# Shaping a nanobody against an Escherichia coli etherase

The target is N-acetylmuramic acid 6-phosphate etherase from Escherichia coli, an enzyme of cell wall recycling, and the sequence used here may be just one domain of it. The site spans several helices and the loop residues between them, mixing hydrophobic and charged side chains.

Target sequence: MWSPTNEKLHVRQVNIVKNATGCNAEQAEAALIACERNCKTAIVMVLKNLDAAEAKKRLDQHGGFIRQVLDKE

The binder is a 124-residue nanobody with three binding loops, CDR1 to CDR3. Residues are numbered sequentially along each chain, not by an antibody scheme.

Starting binder: QVKLEESGGGSVQTGGSLRLTCAASGRTSGIEANGWFRQAPGKEREFVSGINTITGRKGYADSVKGRFTISRDNAKNTVDLQMNSLKPEDTAIYYCAAERIEEIGYGDEIIEYWGQGTQVTVSS

Predicted starting complex, target first:
Amino acid sequence: MWSPTNEKLHVRQVNIVKNATGCNAEQAEAALIACERNCKTAIVMVLKNLDAAEAKKRLDQHGGFIRQVLDKE
Amino acid sequence: QVKLEESGGGSVQTGGSLRLTCAASGRTSGIEANGWFRQAPGKEREFVSGINTITGRKGYADSVKGRFTISRDNAKNTVDLQMNSLKPEDTAIYYCAAERIEEIGYGDEIIEYWGQGTQVTVSS
């Protein structure tokens, strides 16, 4: 069940979210789990205090351009 | 390491149509969002339309919904914007944009790339 490859990927995803948001690893992991580990969605969840469905909706409305979601909404 | 080149701009009368094409070259793997922005004189650059390159999901600014259609050809790495029922308010420089995840050192970052822009002018 455990795999070094999956652990390395999960660590990278956590680090991406931490670096973009300033949150701690537990907050990053919780967001990632809730959004099926999509880093952009997790970043929006943390910075905008949204659940996964709303973060995903905001991203889709802007064609996946995260900067538009973070800076304009 | 990603180059975006726009084409298809020009002048049309109100009610006319134009089709913009953006070709991406270079390190195009990892592009996750591709689309179009515009900047009219005296205004800030604004989102027009974009597409998630993995899922195919599309987004449109409210001002263009129903008139503009975005499409992507993954084999050619092109994204097109079909602009119908054009209005003078659509006059702007249109920029192609892409977001790509890039490995920098020991981490990954989300990087935005921009084209040089193509002028669209809609006359009364």

Every structure and outcome here comes from computation, and no affinity has been measured. Each variant is made from the best design so far, called the incumbent, and compared with it.

## Around the target's Phe65 and Lys40

Does G35S/G59I/E112Y improve the predicted fit with the target? In the starting binder, Gly35 grazes target Phe65, Gly59 lies lightly against target Asp60, Gln61 and Gly63, and Glu112 rests on target Arg67.

No, predicted binding worsens greatly, and the variant has no reliable docked position. Side chains added at the glycines may crowd the interface, but the three edits cannot be judged separately.

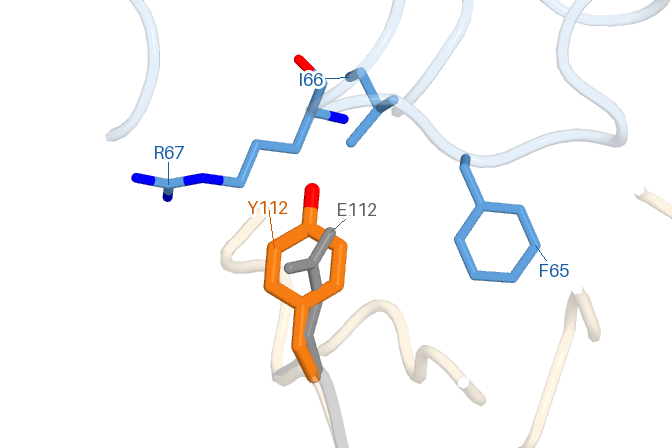
E112Y beside target Phe65, Ile66 and Arg67, with the old side chain gray, the new one orange and target residues blue. The close-ups each come from a single predicted structure, whose polar contacts are dashed; the text counts only contacts that most of the models share.

Does E32D bring about stronger predicted binding than the incumbent's? Glu32, in CDR1, only brushes target Lys40.

Yes, stronger binding is predicted. Asp32 lies against that lysine and forms a salt bridge with it, while binder Ile110 loses its contact there. The charge is unchanged, so the shorter side chain probably places it better. This variant becomes the incumbent.

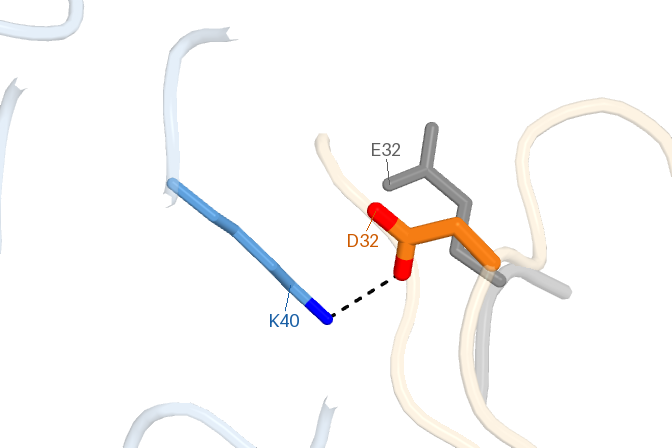
E32D beside target Lys40.

Is the G35L variant predicted to bind less well than the incumbent? Gly35, in CDR1, makes only glancing contact with target Phe65.

Yes, much weaker binding is predicted, and no convincing complex emerges. Leucine might seem a natural partner for an aromatic ring, but the absence of a side chain here probably leaves the room that the ring needs.

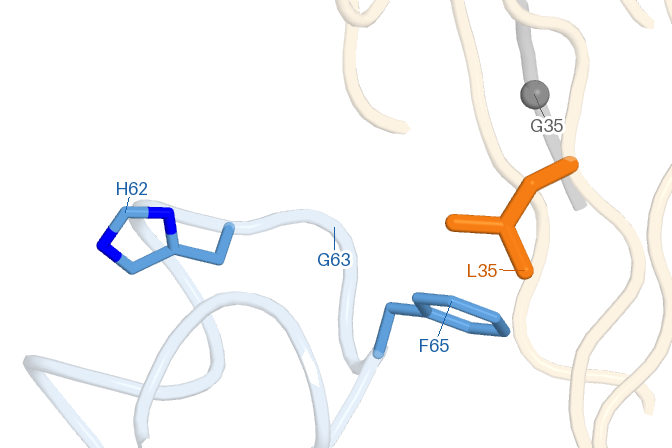
G35L with target His62, Gly63 and Phe65.

Does the E99Y variant retain, exceed or fall short of the incumbent's predicted binding? Glu99, in CDR3, forms a salt bridge with target Lys40, lies against Phe65 and hydrogen-bonds to the backbone of Ile66 and Arg67.

It falls far short, with no dependable pose. A carboxylate suits exposed backbone NH groups, and a bulky, neutral tyrosine probably cannot reproduce those bonds in the same space.

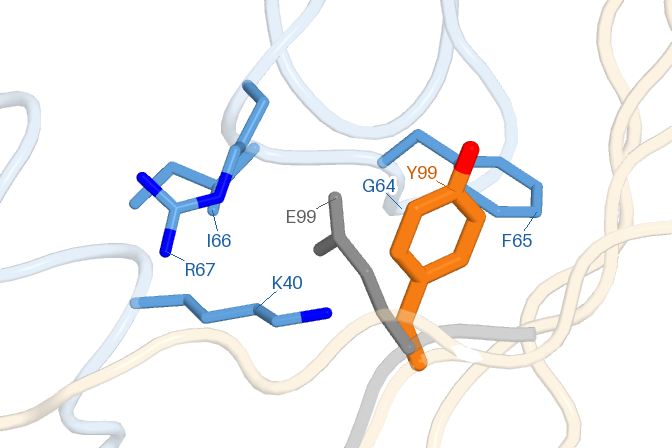
E99Y with target Lys40, Phe65, Ile66 and Arg67.

Does A33S leave predicted binding intact? Ala33, in CDR1, sits against target Gly64 and Phe65.

Yes, it is essentially untouched. Ser33 still meets Phe65 and hydrogen-bonds to target Lys40 and the backbone of Gly63 and Gly64. Binder Asp32 and Ile101 gain contacts, but Glu99 loses its salt bridge. The new bonds may only repay the cost of burying a hydroxyl, and the incumbent keeps alanine.

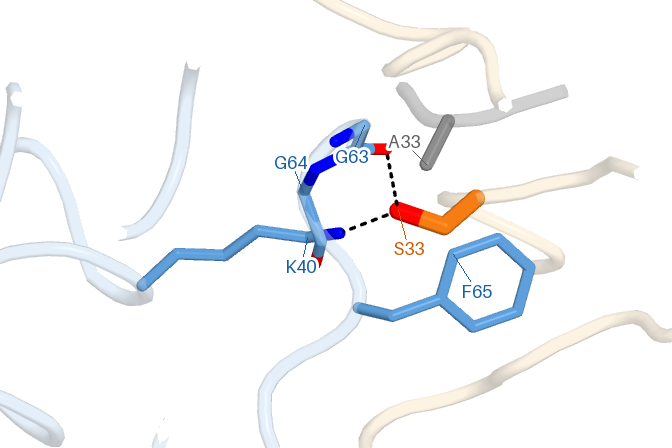
A33S with target Lys40, Gly63, Gly64 and Phe65.

Say we put A33M into the binder, replacing the same small contact with target Gly64 and Phe65. Is the prediction a gain, a loss or no real change?

It is a large loss, and the model cannot place the binder with confidence. Since alanine and serine both fit, size seems to matter more than polarity this close to the target's backbone.

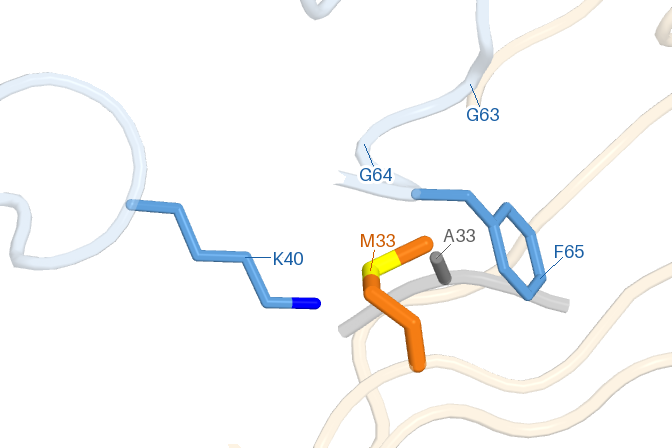
A33M with target Lys40, Gly63, Gly64 and Phe65.

## CDR3 and its neighbouring loops

Does D32T/I101R/I104T improve complementarity in the modelled interface? Asp32 holds its salt bridge to target Lys40, Ile101 leans on target Ile16 and Lys40, and Ile104 has no lasting contact.

No, predicted binding becomes much worse. Thr32 offers the lysine only a hydrogen bond, Arg101 keeps only the Ile16 contact, and Thr104 stays clear. Binder Ile110 shifts from target Ile66 to Lys40, while Glu103 and Asp108 engage target Arg12. Removing a negative charge and adding a positive one near a lysine plausibly hurts, though no edit is isolated.

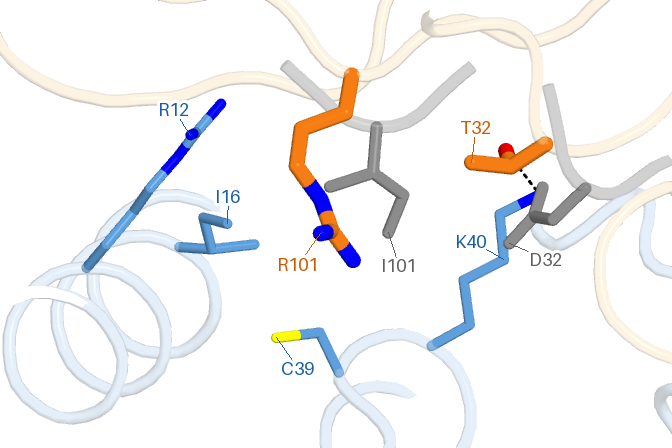
D32T and I101R with target Arg12, Ile16 and Lys40.

Is G50D/G59D/I104R expected to strengthen binding over the incumbent? In CDR2, Gly50 skims target Gly63 and Phe65, and Gly59 skims target Asp60, Gln61 and Gly63. Ile104 has no regular partner.

No, predicted binding weakens sharply, and no credible pose is found. The aspartates may crowd the target's loop, and the one at 59 may repel target Asp60. The arginine's share is unknown.

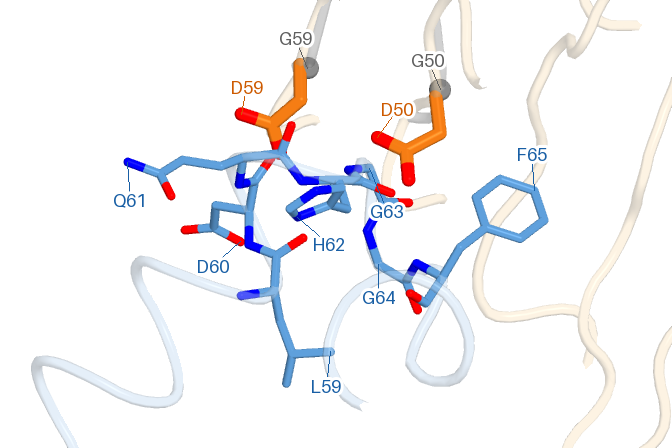
G50D and G59D with the target stretch from Leu59 to Phe65.

Is G107L/E109P/E112I expected to bind less well than the incumbent? All three edits lie in CDR3. Gly107 has no stable contact, Glu109 lies on target Ile16 and Asn19 and hydrogen-bonds to the latter, and Glu112 rests on target Arg67.

No, better binding is expected, and all three edits pass into the new incumbent. Leu107 stays off the target, Pro109 meets target Ala20, and Ile112 covers both Phe65 and Arg67. Binder Phe47 gains contact with target Phe65, Asn52 meets target Gly64, and Asp32 adds a backbone hydrogen bond to Lys40. Glu99 loses its salt bridge, and binder Arg57 no longer sits close to the like-charged target Lys56. More hydrophobic cover and a stiffer loop could explain the gain, but the credit belongs to the set.

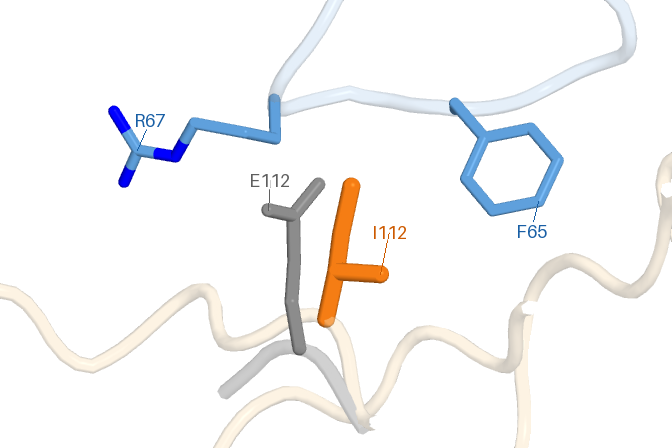
E112I beside target Phe65 and Arg67.

## Loop contacts and the rim of the interface

Does N34M/K58T/Y106R match, exceed or fall short of the incumbent's predicted binding? Asn34 grazes target Phe65, Lys58 grazes target Asp60, and Tyr106 makes no consistent contact.

It falls short. The new side chains touch the target no more than the old ones. Binder Glu99 regains its salt bridge, but Phe47 leaves target Gly63 and Phe65, and Asp32 loses its backbone bond to Lys40. The effect seems indirect, and this variant cannot show which edit causes it.

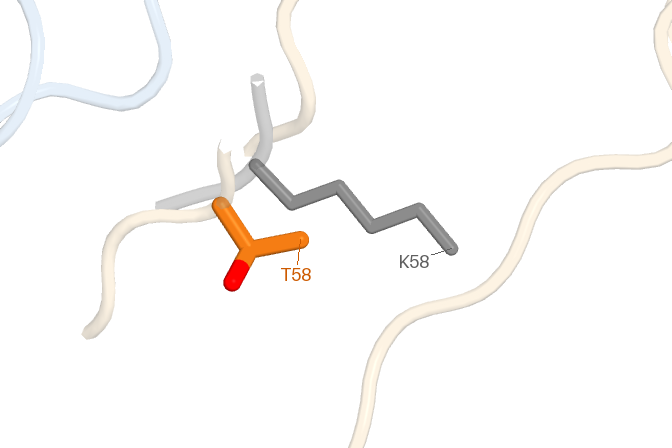
K58T, with no target residue near enough to draw.

Does N34M alone leave predicted binding intact? Asn34, in CDR1, has just that faint contact with target Phe65.

No, it impairs predicted binding. Met34 is equally marginal, yet binder Phe47 loses target Gly63 and Phe65, and Asn52 loses target Gly64. A new contact between binder Glu103 and target Arg12 does not compensate. Position 34 may help set the shape of the binding face.

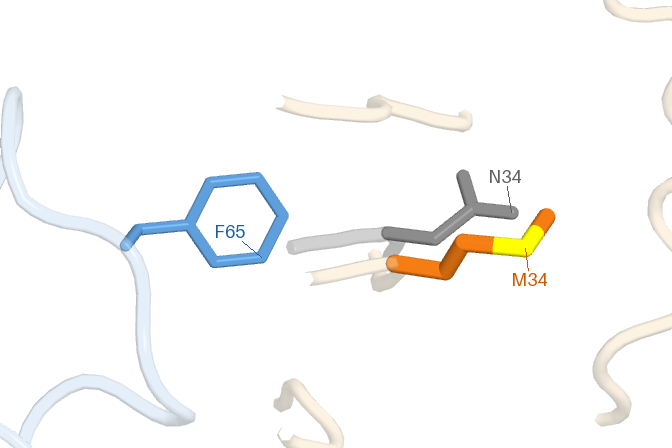
N34M beside target Phe65.

Suppose P109M goes into the binder, where Pro109 rests on target Ala20. Is a gain, a loss or no real change predicted?

A loss is predicted. Met109 finds no steady partner, Phe47 again leaves target Gly63 and Phe65, and Asp32 loses its backbone bond, although binder Ile101 picks up target Ile16. Proline's compact, rigid ring probably holds CDR3 in a shape that flexible methionine does not.

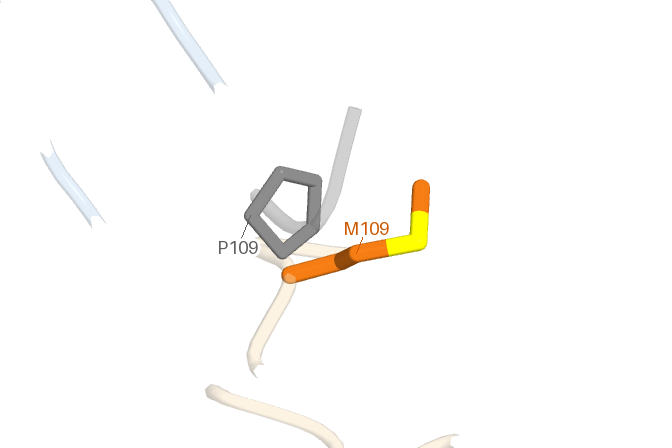
P109M, with no target residue within drawing range.

Does K58T alone improve the predicted fit? Lys58, in CDR2, lies at the edge of contact with target Asp60.

No, predicted binding is about the same, and the incumbent stays. Thr58 is just as peripheral, and no other contact changes. The lysine's charge appears dispensable, so N34M may be enough to explain the loss with N34M/K58T/Y106R.

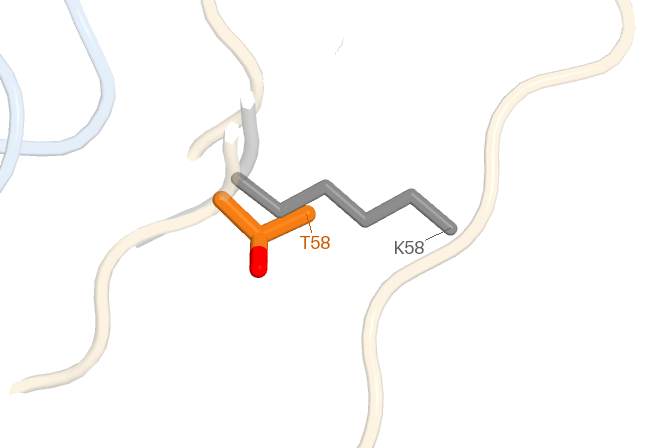
K58T, shown without target residues because none is close enough.

Does I110A bring about stronger modelled binding? Ile110, in CDR3, lies against target Ile66 and Arg67, and its backbone hydrogen-bonds to Arg67.

No, modelled binding weakens. Ala110 keeps the backbone bond but loses both side-chain contacts, and binder Phe47 and Asn52 slip off target Phe65 and Gly64. A methyl group is probably too small to cover the target's isoleucine and the nonpolar stem of its arginine.

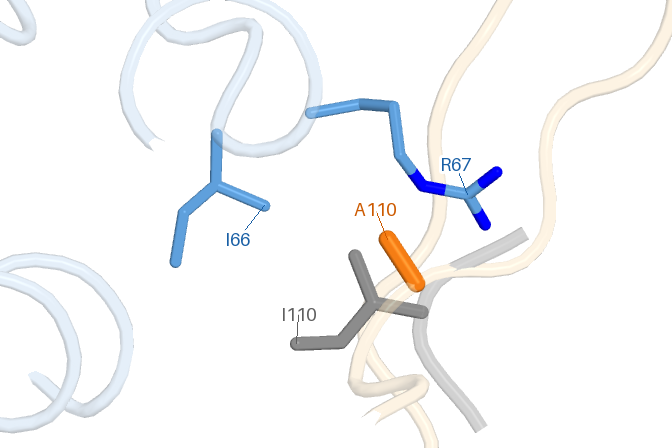
I110A with target Ile66 and Arg67.

Is weaker binding expected from G30S/N34M/T55S? Gly30 has no regular partner, Asn34 brushes target Phe65, and Thr55 brushes target Asn38.

Yes, weaker binding is expected. Neither serine makes a lasting contact, and Met34 remains marginal. Binder Phe47 and Asn52 lose target Phe65 and Gly64, as they do with N34M alone. That edit could account for the decline, and the serines evidently do not rescue it.

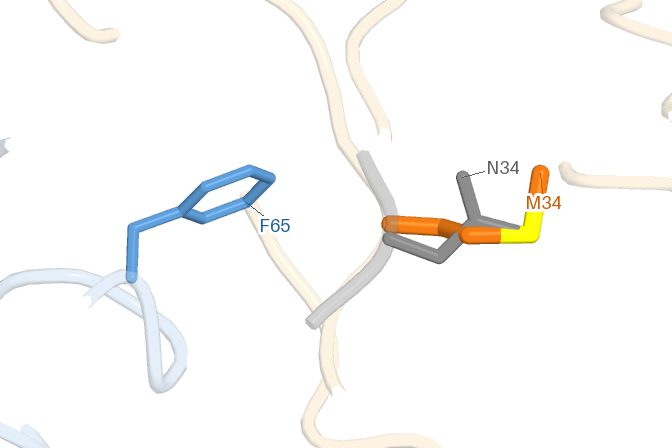
N34M next to target Phe65.

Does D32N/R57Q/E99F retain, exceed or fall short of the incumbent's predicted binding? Asp32 and Arg57 form salt bridges with target Lys40 and Asp60, respectively. Glu99 lies on target Phe65 and Ile66 and bonds to the backbone of Ile66 and Arg67.

It falls far short, and no trustworthy arrangement emerges. The edits remove the charges behind both salt bridges and the carboxylate that holds the target's backbone. The result echoes E99Y, but the blame cannot be divided.

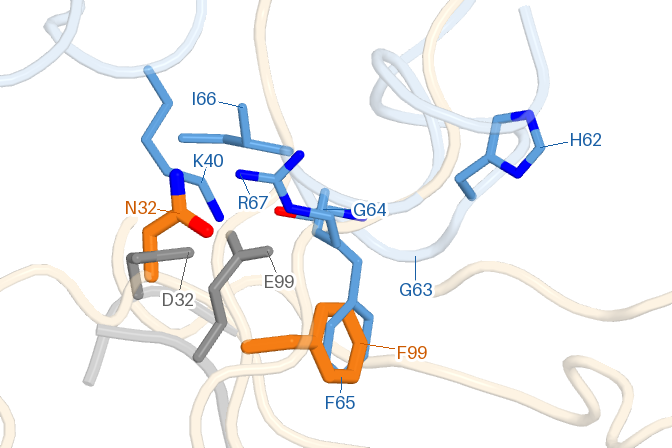
D32N and E99F with target Lys40, Phe65, Ile66 and Arg67.

Does I104V preserve predicted binding? Ile104, in CDR3, makes no steady contact with the target.

Yes, it is essentially unchanged, so the incumbent remains. Val104 also stays clear, while binder Glu103 and Pro109 gain contacts with target Arg12 and Asn19, respectively. Trimming one carbon from a side chain outside the interface probably matters little.

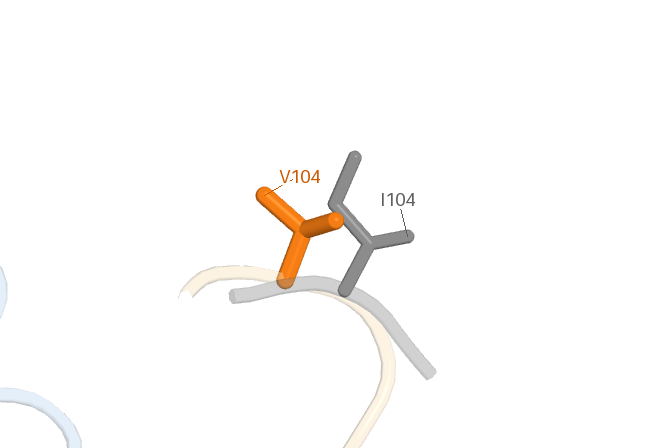
I104V, with no target residue close enough to show.

Say we make K58Y, replacing the lysine that skims target Asp60. Is the predicted result a gain, a loss or no real change?

It is a loss. Tyr58 still only skims Asp60, while binder Ile112 loses target Phe65 and Glu103 gains target Arg12. Because threonine is tolerated here, bulk is a likelier cause than lost charge, although the local contacts do not explain it.

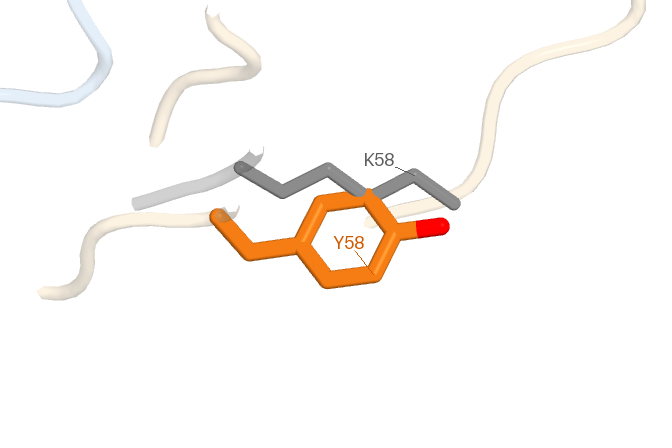
K58Y, with no target residue lying near enough to appear.

## What this target wants from a binder

The best design overall carries E32D/G107L/E109P/E112I. It is predicted to bind far better than the start, with moderate confidence in the modelled interface.

Final binder: QVKLEESGGGSVQTGGSLRLTCAASGRTSGIDANGWFRQAPGKEREFVSGINTITGRKGYADSVKGRFTISRDNAKNTVDLQMNSLKPEDTAIYYCAAERIEEIGYLDPIIIYWGQGTQVTVSS

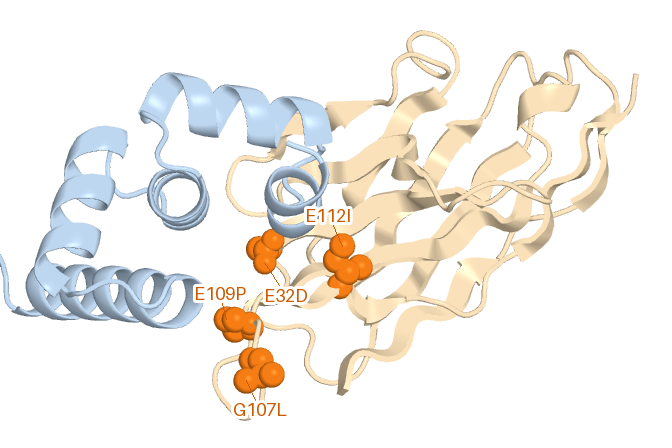
The final complex, with the target pale blue, the binder pale orange and the side chains that differ from the start as orange spheres.

The predictions favor a snug enclosure for target Phe65, built from binder Ala33, Ala97, Ile112 and the framework residues Phe37 and Phe47. Position 33 needs a small side chain, alanine or serine, and position 35 does best as glycine. Glycines at 50 and 59 also look worth keeping, although they are changed only in combinations.

Among polar contacts, the predictions favor aspartate at 32 for target Lys40 and glutamate at 99 for the backbone of target Ile66 and Arg67. Binder Arg57, Glu103 and Asp108 form further salt bridges with target Asp60, Arg12 and Arg67, respectively, though none is tested alone. In CDR3, the preferred pattern is proline at 109 against target Ala20 and a substantial hydrophobic side chain at 110 over target Ile66 and Arg67, with Ile101 covering target Ile43 and Ile66.

The predictions disfavor bulk at 33 and 35, aromatic rings at 99 and 58, methionine at 34 or 109, and shrinking Ile110 to alanine. Threonine at 58 and valine at 104 are tolerated without benefit. Even edits at the rim deserve a check on whether they loosen the binder's modelled hold on target Phe65.